# Design review of a nanobody against a PrtN family protein

The site on this target, a pyocin activator PrtN family protein from Roseobacteraceae, posed a mixed chemical problem. Its largely helical surface set aromatic and aliphatic side chains beside charged ones, so a binder had to cover greasy patches without burying charges unpaired.

Target sequence: MQTIFMLMGRYDARVMVPLEAVRQDFFPELSLNLLKTKTDSGEIPLVVTRLGSSQKSGRMVHVKDLADFLDEQVKKARTEARRKAA

Starting nanobody: QVQLAESGGGLVQPGGSLRLSCSASGGSAFLIAMGWYRQAPGKQRELVASIILFIDGATNYADSVKGRFTISRDNVEKRVYLEMNNLKPEDTAVYYCNAQGIWGDYWGQGTQVTVSS

All structures and outcomes here were computed, and none was measured. Residues are numbered sequentially along each chain, without an antibody numbering scheme.

In the starting model, the binder's CDR1 lay against target Phe26 and Pro28, CDR2 against target Val74 and Arg78, and CDR3 against target Phe27 and Phe69. Framework and CDR3 residues surrounded target Lys84. Each mutant was made from the baseline, the best binder so far, and its mutations were carried forward only if it improved on that baseline.

1. Introducing tyrosine in place of Ser28, valine in place of Asp56 and valine in place of Ile102 lowered predicted affinity. No reliable pose emerged. Valine could not reproduce Asp56's salt bridge to target Arg78, and shortening residue 102 may have loosened packing against target Phe27 and Phe69.

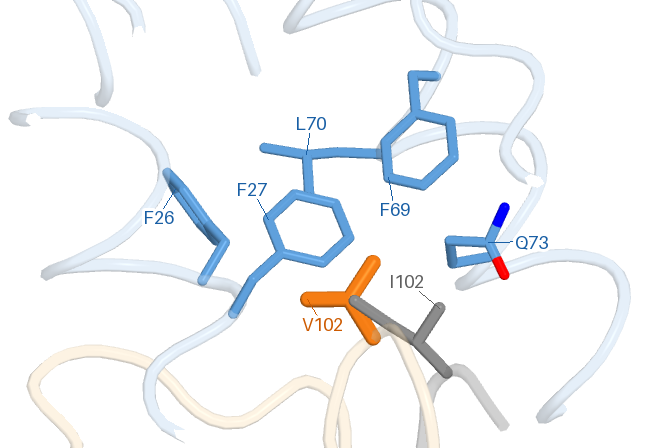
Valine (new, orange) replaces binder Ile102 (old, gray) near target Phe27 and Phe69 (blue). Dashes in these pictures mark polar contacts in a single prediction; the text goes by what most predictions agree on, which may be fewer bonds.

2. The binder bearing methionine in place of Ser28 and leucine in place of Phe30 was predicted to engage far less tightly than the baseline. Its placement was uncertain, but losing the aromatic pairing of binder Phe30 with target Phe26 was a plausible cost.

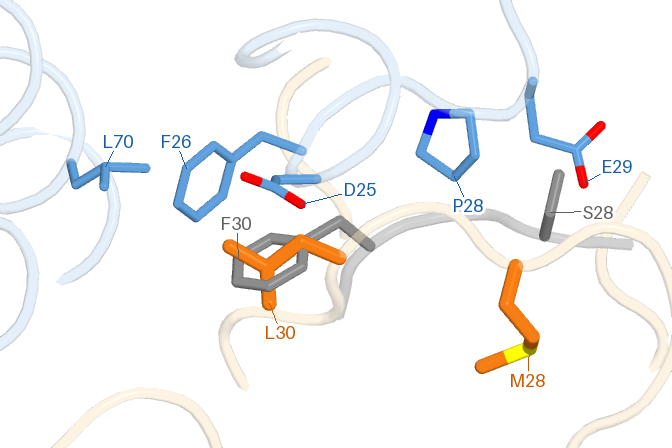
Binder Leu30 and Met28 appear with target Phe26 and Pro28.

3. With valine in place of Ala33 and asparagine in place of Asp56, computed affinity diminished. Ala33 had only grazed target Ala77, whereas Asp56 had paired with target Arg78. Removing that charge may have mattered, though no dependable structure showed it.

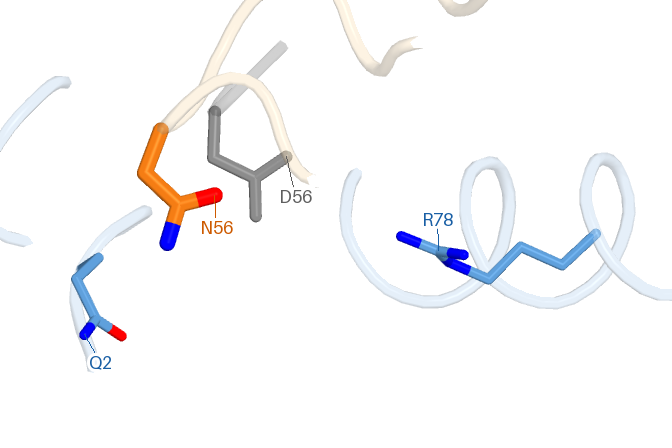
Asparagine replaces binder Asp56 near target Arg78.

4. Proline in place of Ile55 and leucine in place of Ile102 made a tighter binder in the prediction, and this became the baseline. Leu102 kept target Phe27 and Phe69 and added Phe26, Leu70 and Gln73, suggesting that branching farther from the backbone suited this hydrophobic patch. Binder residue 55 moved from target Gln2 and Thr3 to Val74. Either mutation could have supplied the gain.

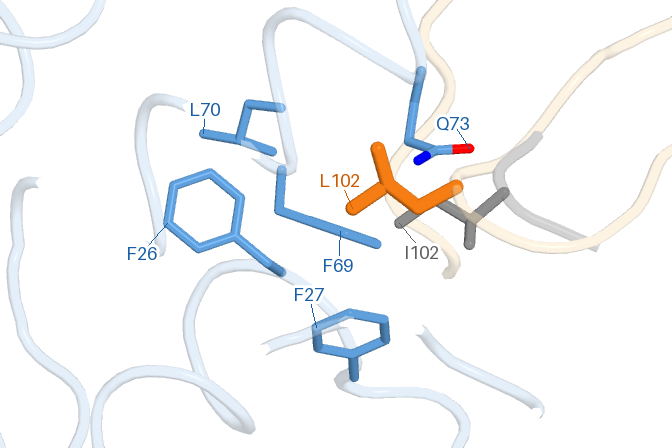
Leucine replaces binder Ile102 among target Phe26, Phe27, Phe69, Leu70 and Gln73.

5. Introducing lysine in place of Ile32, tryptophan in place of Asn98 and methionine in place of Leu102 sharply lowered predicted affinity. The complex could not be modelled with confidence. Lysine brought charge where Ile32 had rested on target Gln73 and Ala77, and tryptophan probably sacrificed Asn98's hydrogen bond to target Lys84.

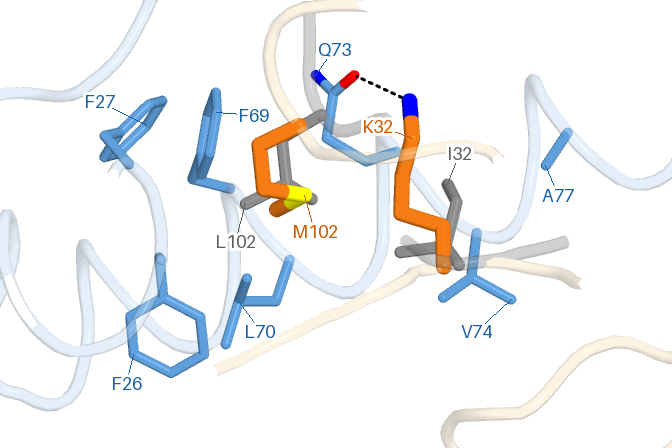
Binder Met102 and Lys32 appear with target Phe69, Gln73 and Ala77.

6. The binder bearing lysine in place of Ser28, methionine in place of Ala33 and leucine in place of Trp103 was predicted to engage more tightly, and became the baseline. Met33 lay across target Ala77 and Ala81, plausibly filling space those small residues left open. Leu103 retained target Phe27, Leu30 and Ile44, lost Lys38, and touched Glu29 without the former hydrogen bond. Lys28 stayed on target Pro28.

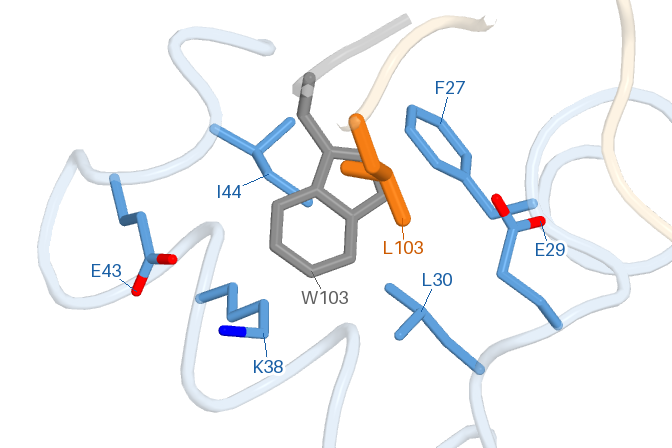
Leucine replaces binder Trp103 near target Phe27, Glu29, Leu30 and Ile44.

7. With alanine in place of Phe30 and valine in place of Met33, computed affinity fell steeply. Ala30 still met target Phe26, but Val33 no longer reached target Ala81, and binder Asp56 lost its salt bridge. Both smaller side chains presumably buried less surface.

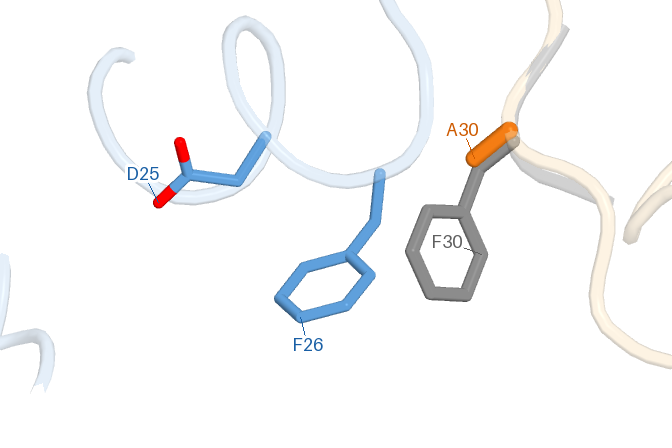
Alanine replaces binder Phe30 beside target Asp25 and Phe26.

8. Leucine in place of Phe30, tyrosine in place of Ile32 and valine in place of Ala58 made a much looser predicted binder. No trustworthy pose explained why, although tyrosine may have been too bulky for Ile32's place against target Gln73 and Val74.

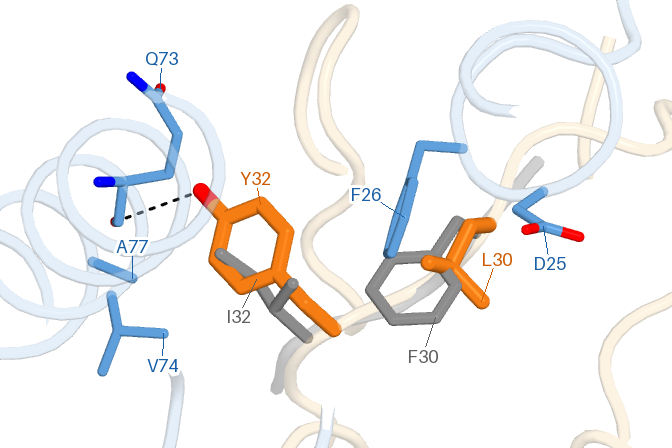
Binder Tyr32 and Leu30 appear with target Phe26, Gln73 and Val74.

9. Introducing asparagine in place of Lys28, leucine in place of Ile52 and glutamate in place of Asp105 kept predicted affinity about level, so the baseline stood. Leu52 gained target Val74 as binder Ile32 lost it, and Glu105 formed a salt bridge to target Lys84 as binder Asp56 lost its own. These exchanges may have cancelled.

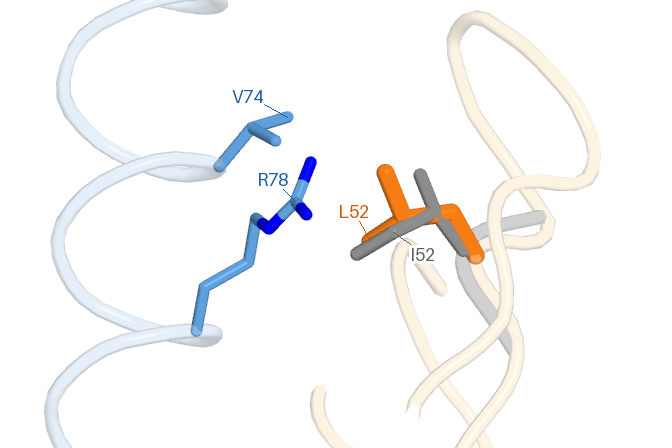
Leucine replaces binder Ile52 near target Val74 and Arg78.

10. The binder bearing tyrosine in place of Lys28 and glycine in place of Leu102 was predicted to engage far less tightly. Its position was unresolved, but glycine, having no side chain, probably left a gap among target Phe26, Phe27 and Phe69.

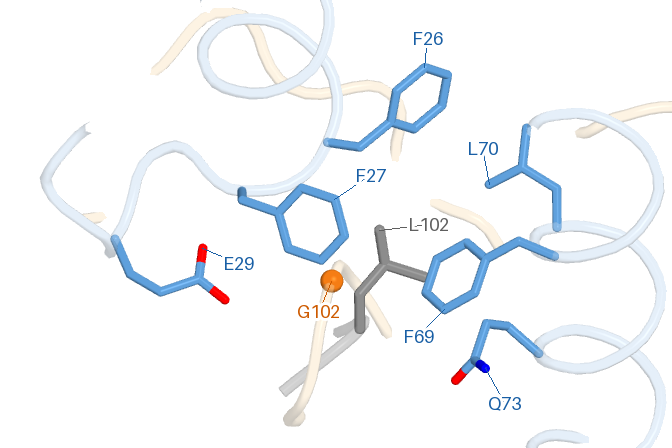
Glycine replaces binder Leu102 among target Phe26, Phe27 and Phe69.

11. With serine in place of Met33, tyrosine in place of Pro55 and proline in place of Leu102, modelled affinity diminished greatly. Ser33 scarcely reached target Ala77, and Pro102 held only target Phe27 and Phe69. A new hydrogen bond from Tyr55 to target Asp71 apparently could not offset the lost packing.

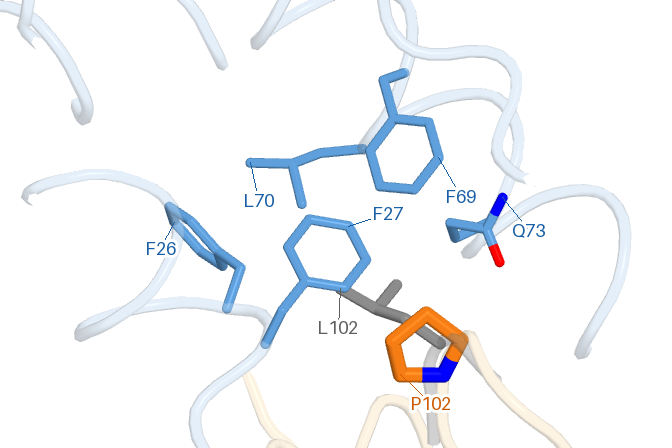
Proline replaces binder Leu102 near target Phe27 and Phe69.

12. Leucine in place of Lys28, valine in place of Phe30 and alanine in place of Pro55 made the binder much looser in the prediction. Leu28 and Val30 kept target Pro28 and Phe26 respectively, while Ala55 merely brushed target Val74 and binder Phe54 lost target Thr3. Thinner packing was a likely cause.

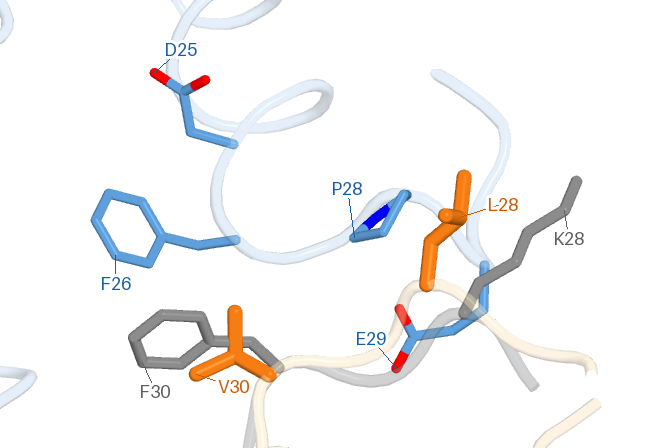
Binder Val30 and Leu28 appear with target Phe26 and Pro28.

13. Introducing serine in place of Gly57, serine in place of Ala58 and glutamate in place of Asp105 raised predicted affinity, giving a new baseline. Ser58 hydrogen-bonded to target Arg78, which alanine had only skimmed. Glu105 packed against target Lys84 and formed a salt bridge that the shorter aspartate had not sustained. Ser57 made no consistent contact. The polar additions probably helped, although Glu105 had also appeared in mutant 9 without a net gain.

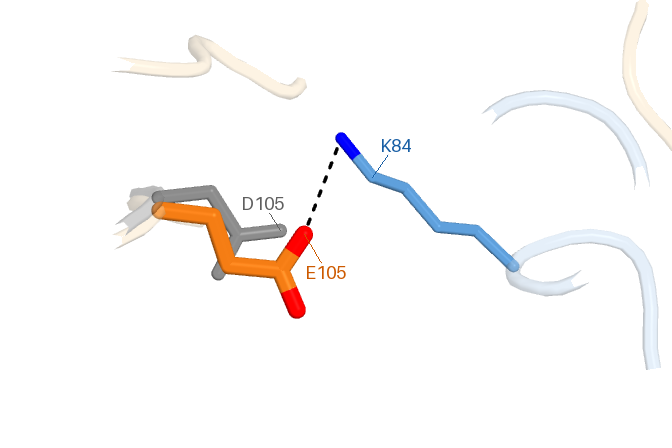
Glutamate replaces binder Asp105 beside target Lys84.

14. The binder bearing valine in place of Ala29, arginine in place of Phe30 and histidine in place of Pro55 was predicted to engage far less tightly. Arg30 hydrogen-bonded to the backbone of target Asp25, and His55 to target Met1 and Thr3. However, binder Tyr37 and Arg45 lost their hydrogen bonds to the target backbone at Ala81 and Lys84, perhaps the greater cost.

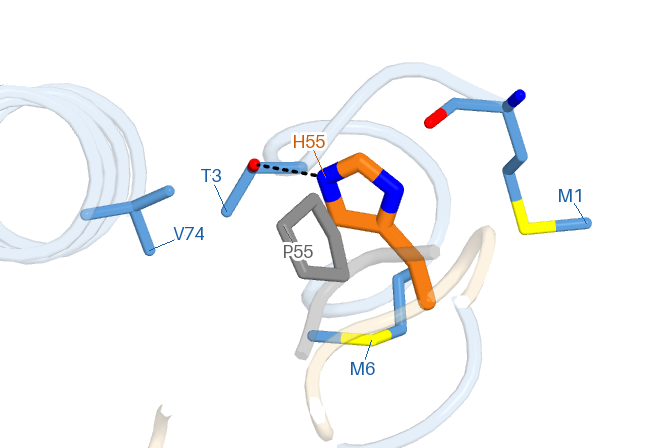
Histidine replaces binder Pro55 near target Met1, Thr3 and Val74.

15. With tryptophan in place of Ile52 and methionine in place of both Pro55 and Leu102, computed affinity dropped sharply. Trp52 gained target Ala77 while binder Ile32 and Met33 lost it, suggesting crowding. Met55 left target Val74 for the target's N-terminus, and Met102 lost target Leu70.

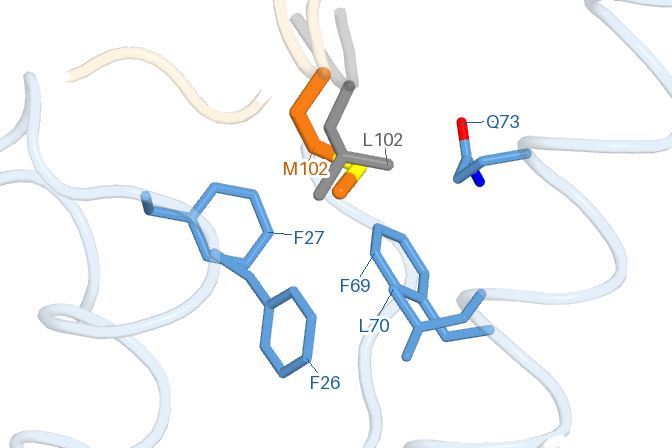
Methionine replaces binder Leu102 near target Phe26, Phe69 and Leu70.

16. Valine in place of Phe30, isoleucine in place of Leu103 and lysine in place of Glu105 made a looser predicted binder. Val30 kept target Phe26, but Ile103 lost target Glu29. Lys105 paired with target Glu80 instead of Lys84, whose charge may have repelled it, and the framework's hydrogen bonds from Tyr37 and Arg45 disappeared.

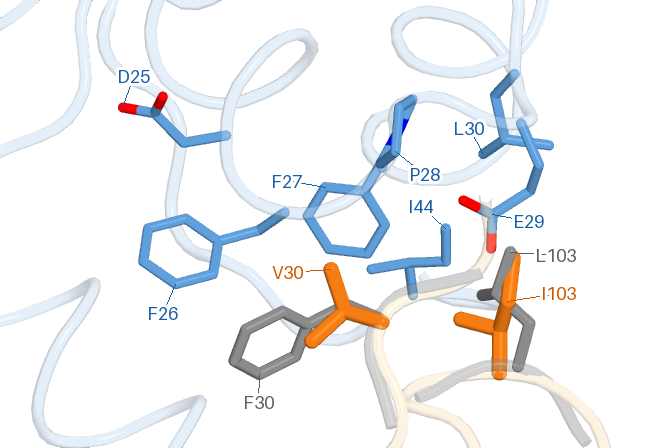
Binder Ile103 and Val30 appear with target Phe26, Glu29 and Ile44.

17. Introducing tyrosine in place of Phe54 and tryptophan in place of Leu103 greatly lowered predicted affinity. Tyr54 hydrogen-bonded to target Thr3 but left Leu70, and Trp103 traded target Glu29 for Lys38. The binder shifted, losing hydrogen bonds from its Arg45 and Asn98 to target Lys84. Earlier baselines had accommodated Trp103, which cast suspicion on the added hydroxyl without isolating it.

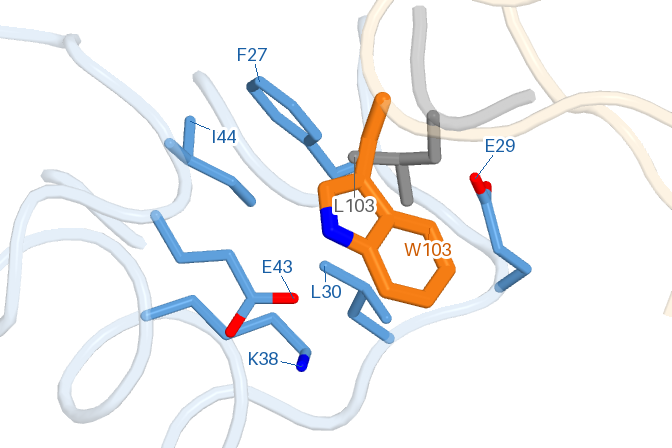
Tryptophan replaces binder Leu103 near target Glu29, Lys38 and Ile44.

18. The binder bearing asparagine in place of Phe30 and glutamate in place of Ser58 was predicted to engage much less tightly. Asn30 hydrogen-bonded to the backbone of target Asp25, and Glu58 formed salt bridges with target Arg78 and Arg82. These seemingly could not repay the loss of the aromatic ring and of the original hydrogen bonds from binder Tyr37, Arg45 and Asn98.

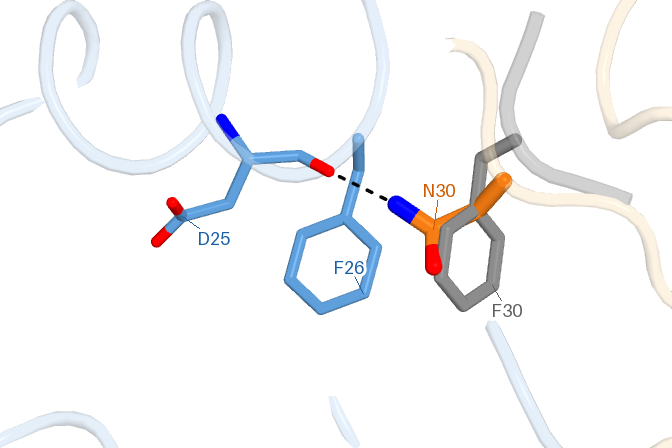
Asparagine replaces binder Phe30 beside target Asp25 and Phe26.

19. With lysine in place of Ala29, asparagine in place of Phe30 and aspartate in place of Asn98, modelled affinity fell far below the baseline. Phe30 had covered target Phe26 and Asn98 had bonded to target Lys84, but without a credible pose the cause remained open.

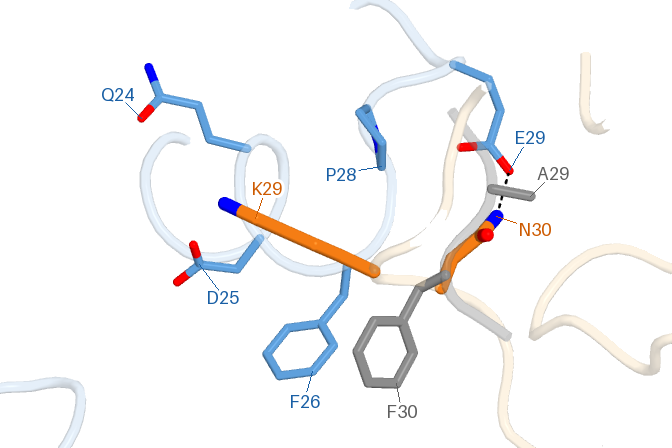
Binder Asn30 and Lys29 appear with target Phe26, Pro28 and Glu29.

The best design was mutant 13, predicted to bind far better than the starting nanobody. It carried Lys28, Met33, Pro55, Ser57, Ser58, Leu102, Leu103 and Glu105.

Final sequence: QVQLAESGGGLVQPGGSLRLSCSASGGKAFLIMMGWYRQAPGKQRELVASIILFPDSSTNYADSVKGRFTISRDNVEKRVYLEMNNLKPEDTAVYYCNAQGLLGEYWGQGTQVTVSS

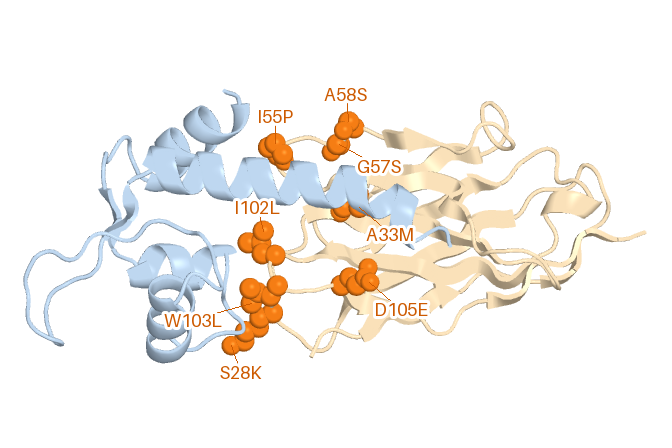
The final complex shows the target in pale blue and the binder in pale orange, with mutated side chains as orange spheres.

Because mutations always came in groups, the preferences at single positions remained inferences. The predictions favored hydrophobic cover for target Phe26, Phe27 and Phe69, supplied by binder Phe30, Leu102 and Leu103. Every mutant that replaced Phe30 or Leu102 fared worse. Along the target helix from Leu70 to Ala81, they favored the nonpolar set of binder Ile32, Met33, Ile52, Phe54 and Pro55.

At the charged residues, the predictions favored acidic and hydrogen-bonding partners: binder Asp56 and Ser58 for target Arg78, and binder Asn98, Gln100 and Glu105 for target Lys84. They disfavored shrinking the hydrophobic side chains, placing large aromatics at binder positions 32 or 52, and gaining polar contacts at the expense of the hydrogen bonds from framework Tyr37 and Arg45 to the target backbone.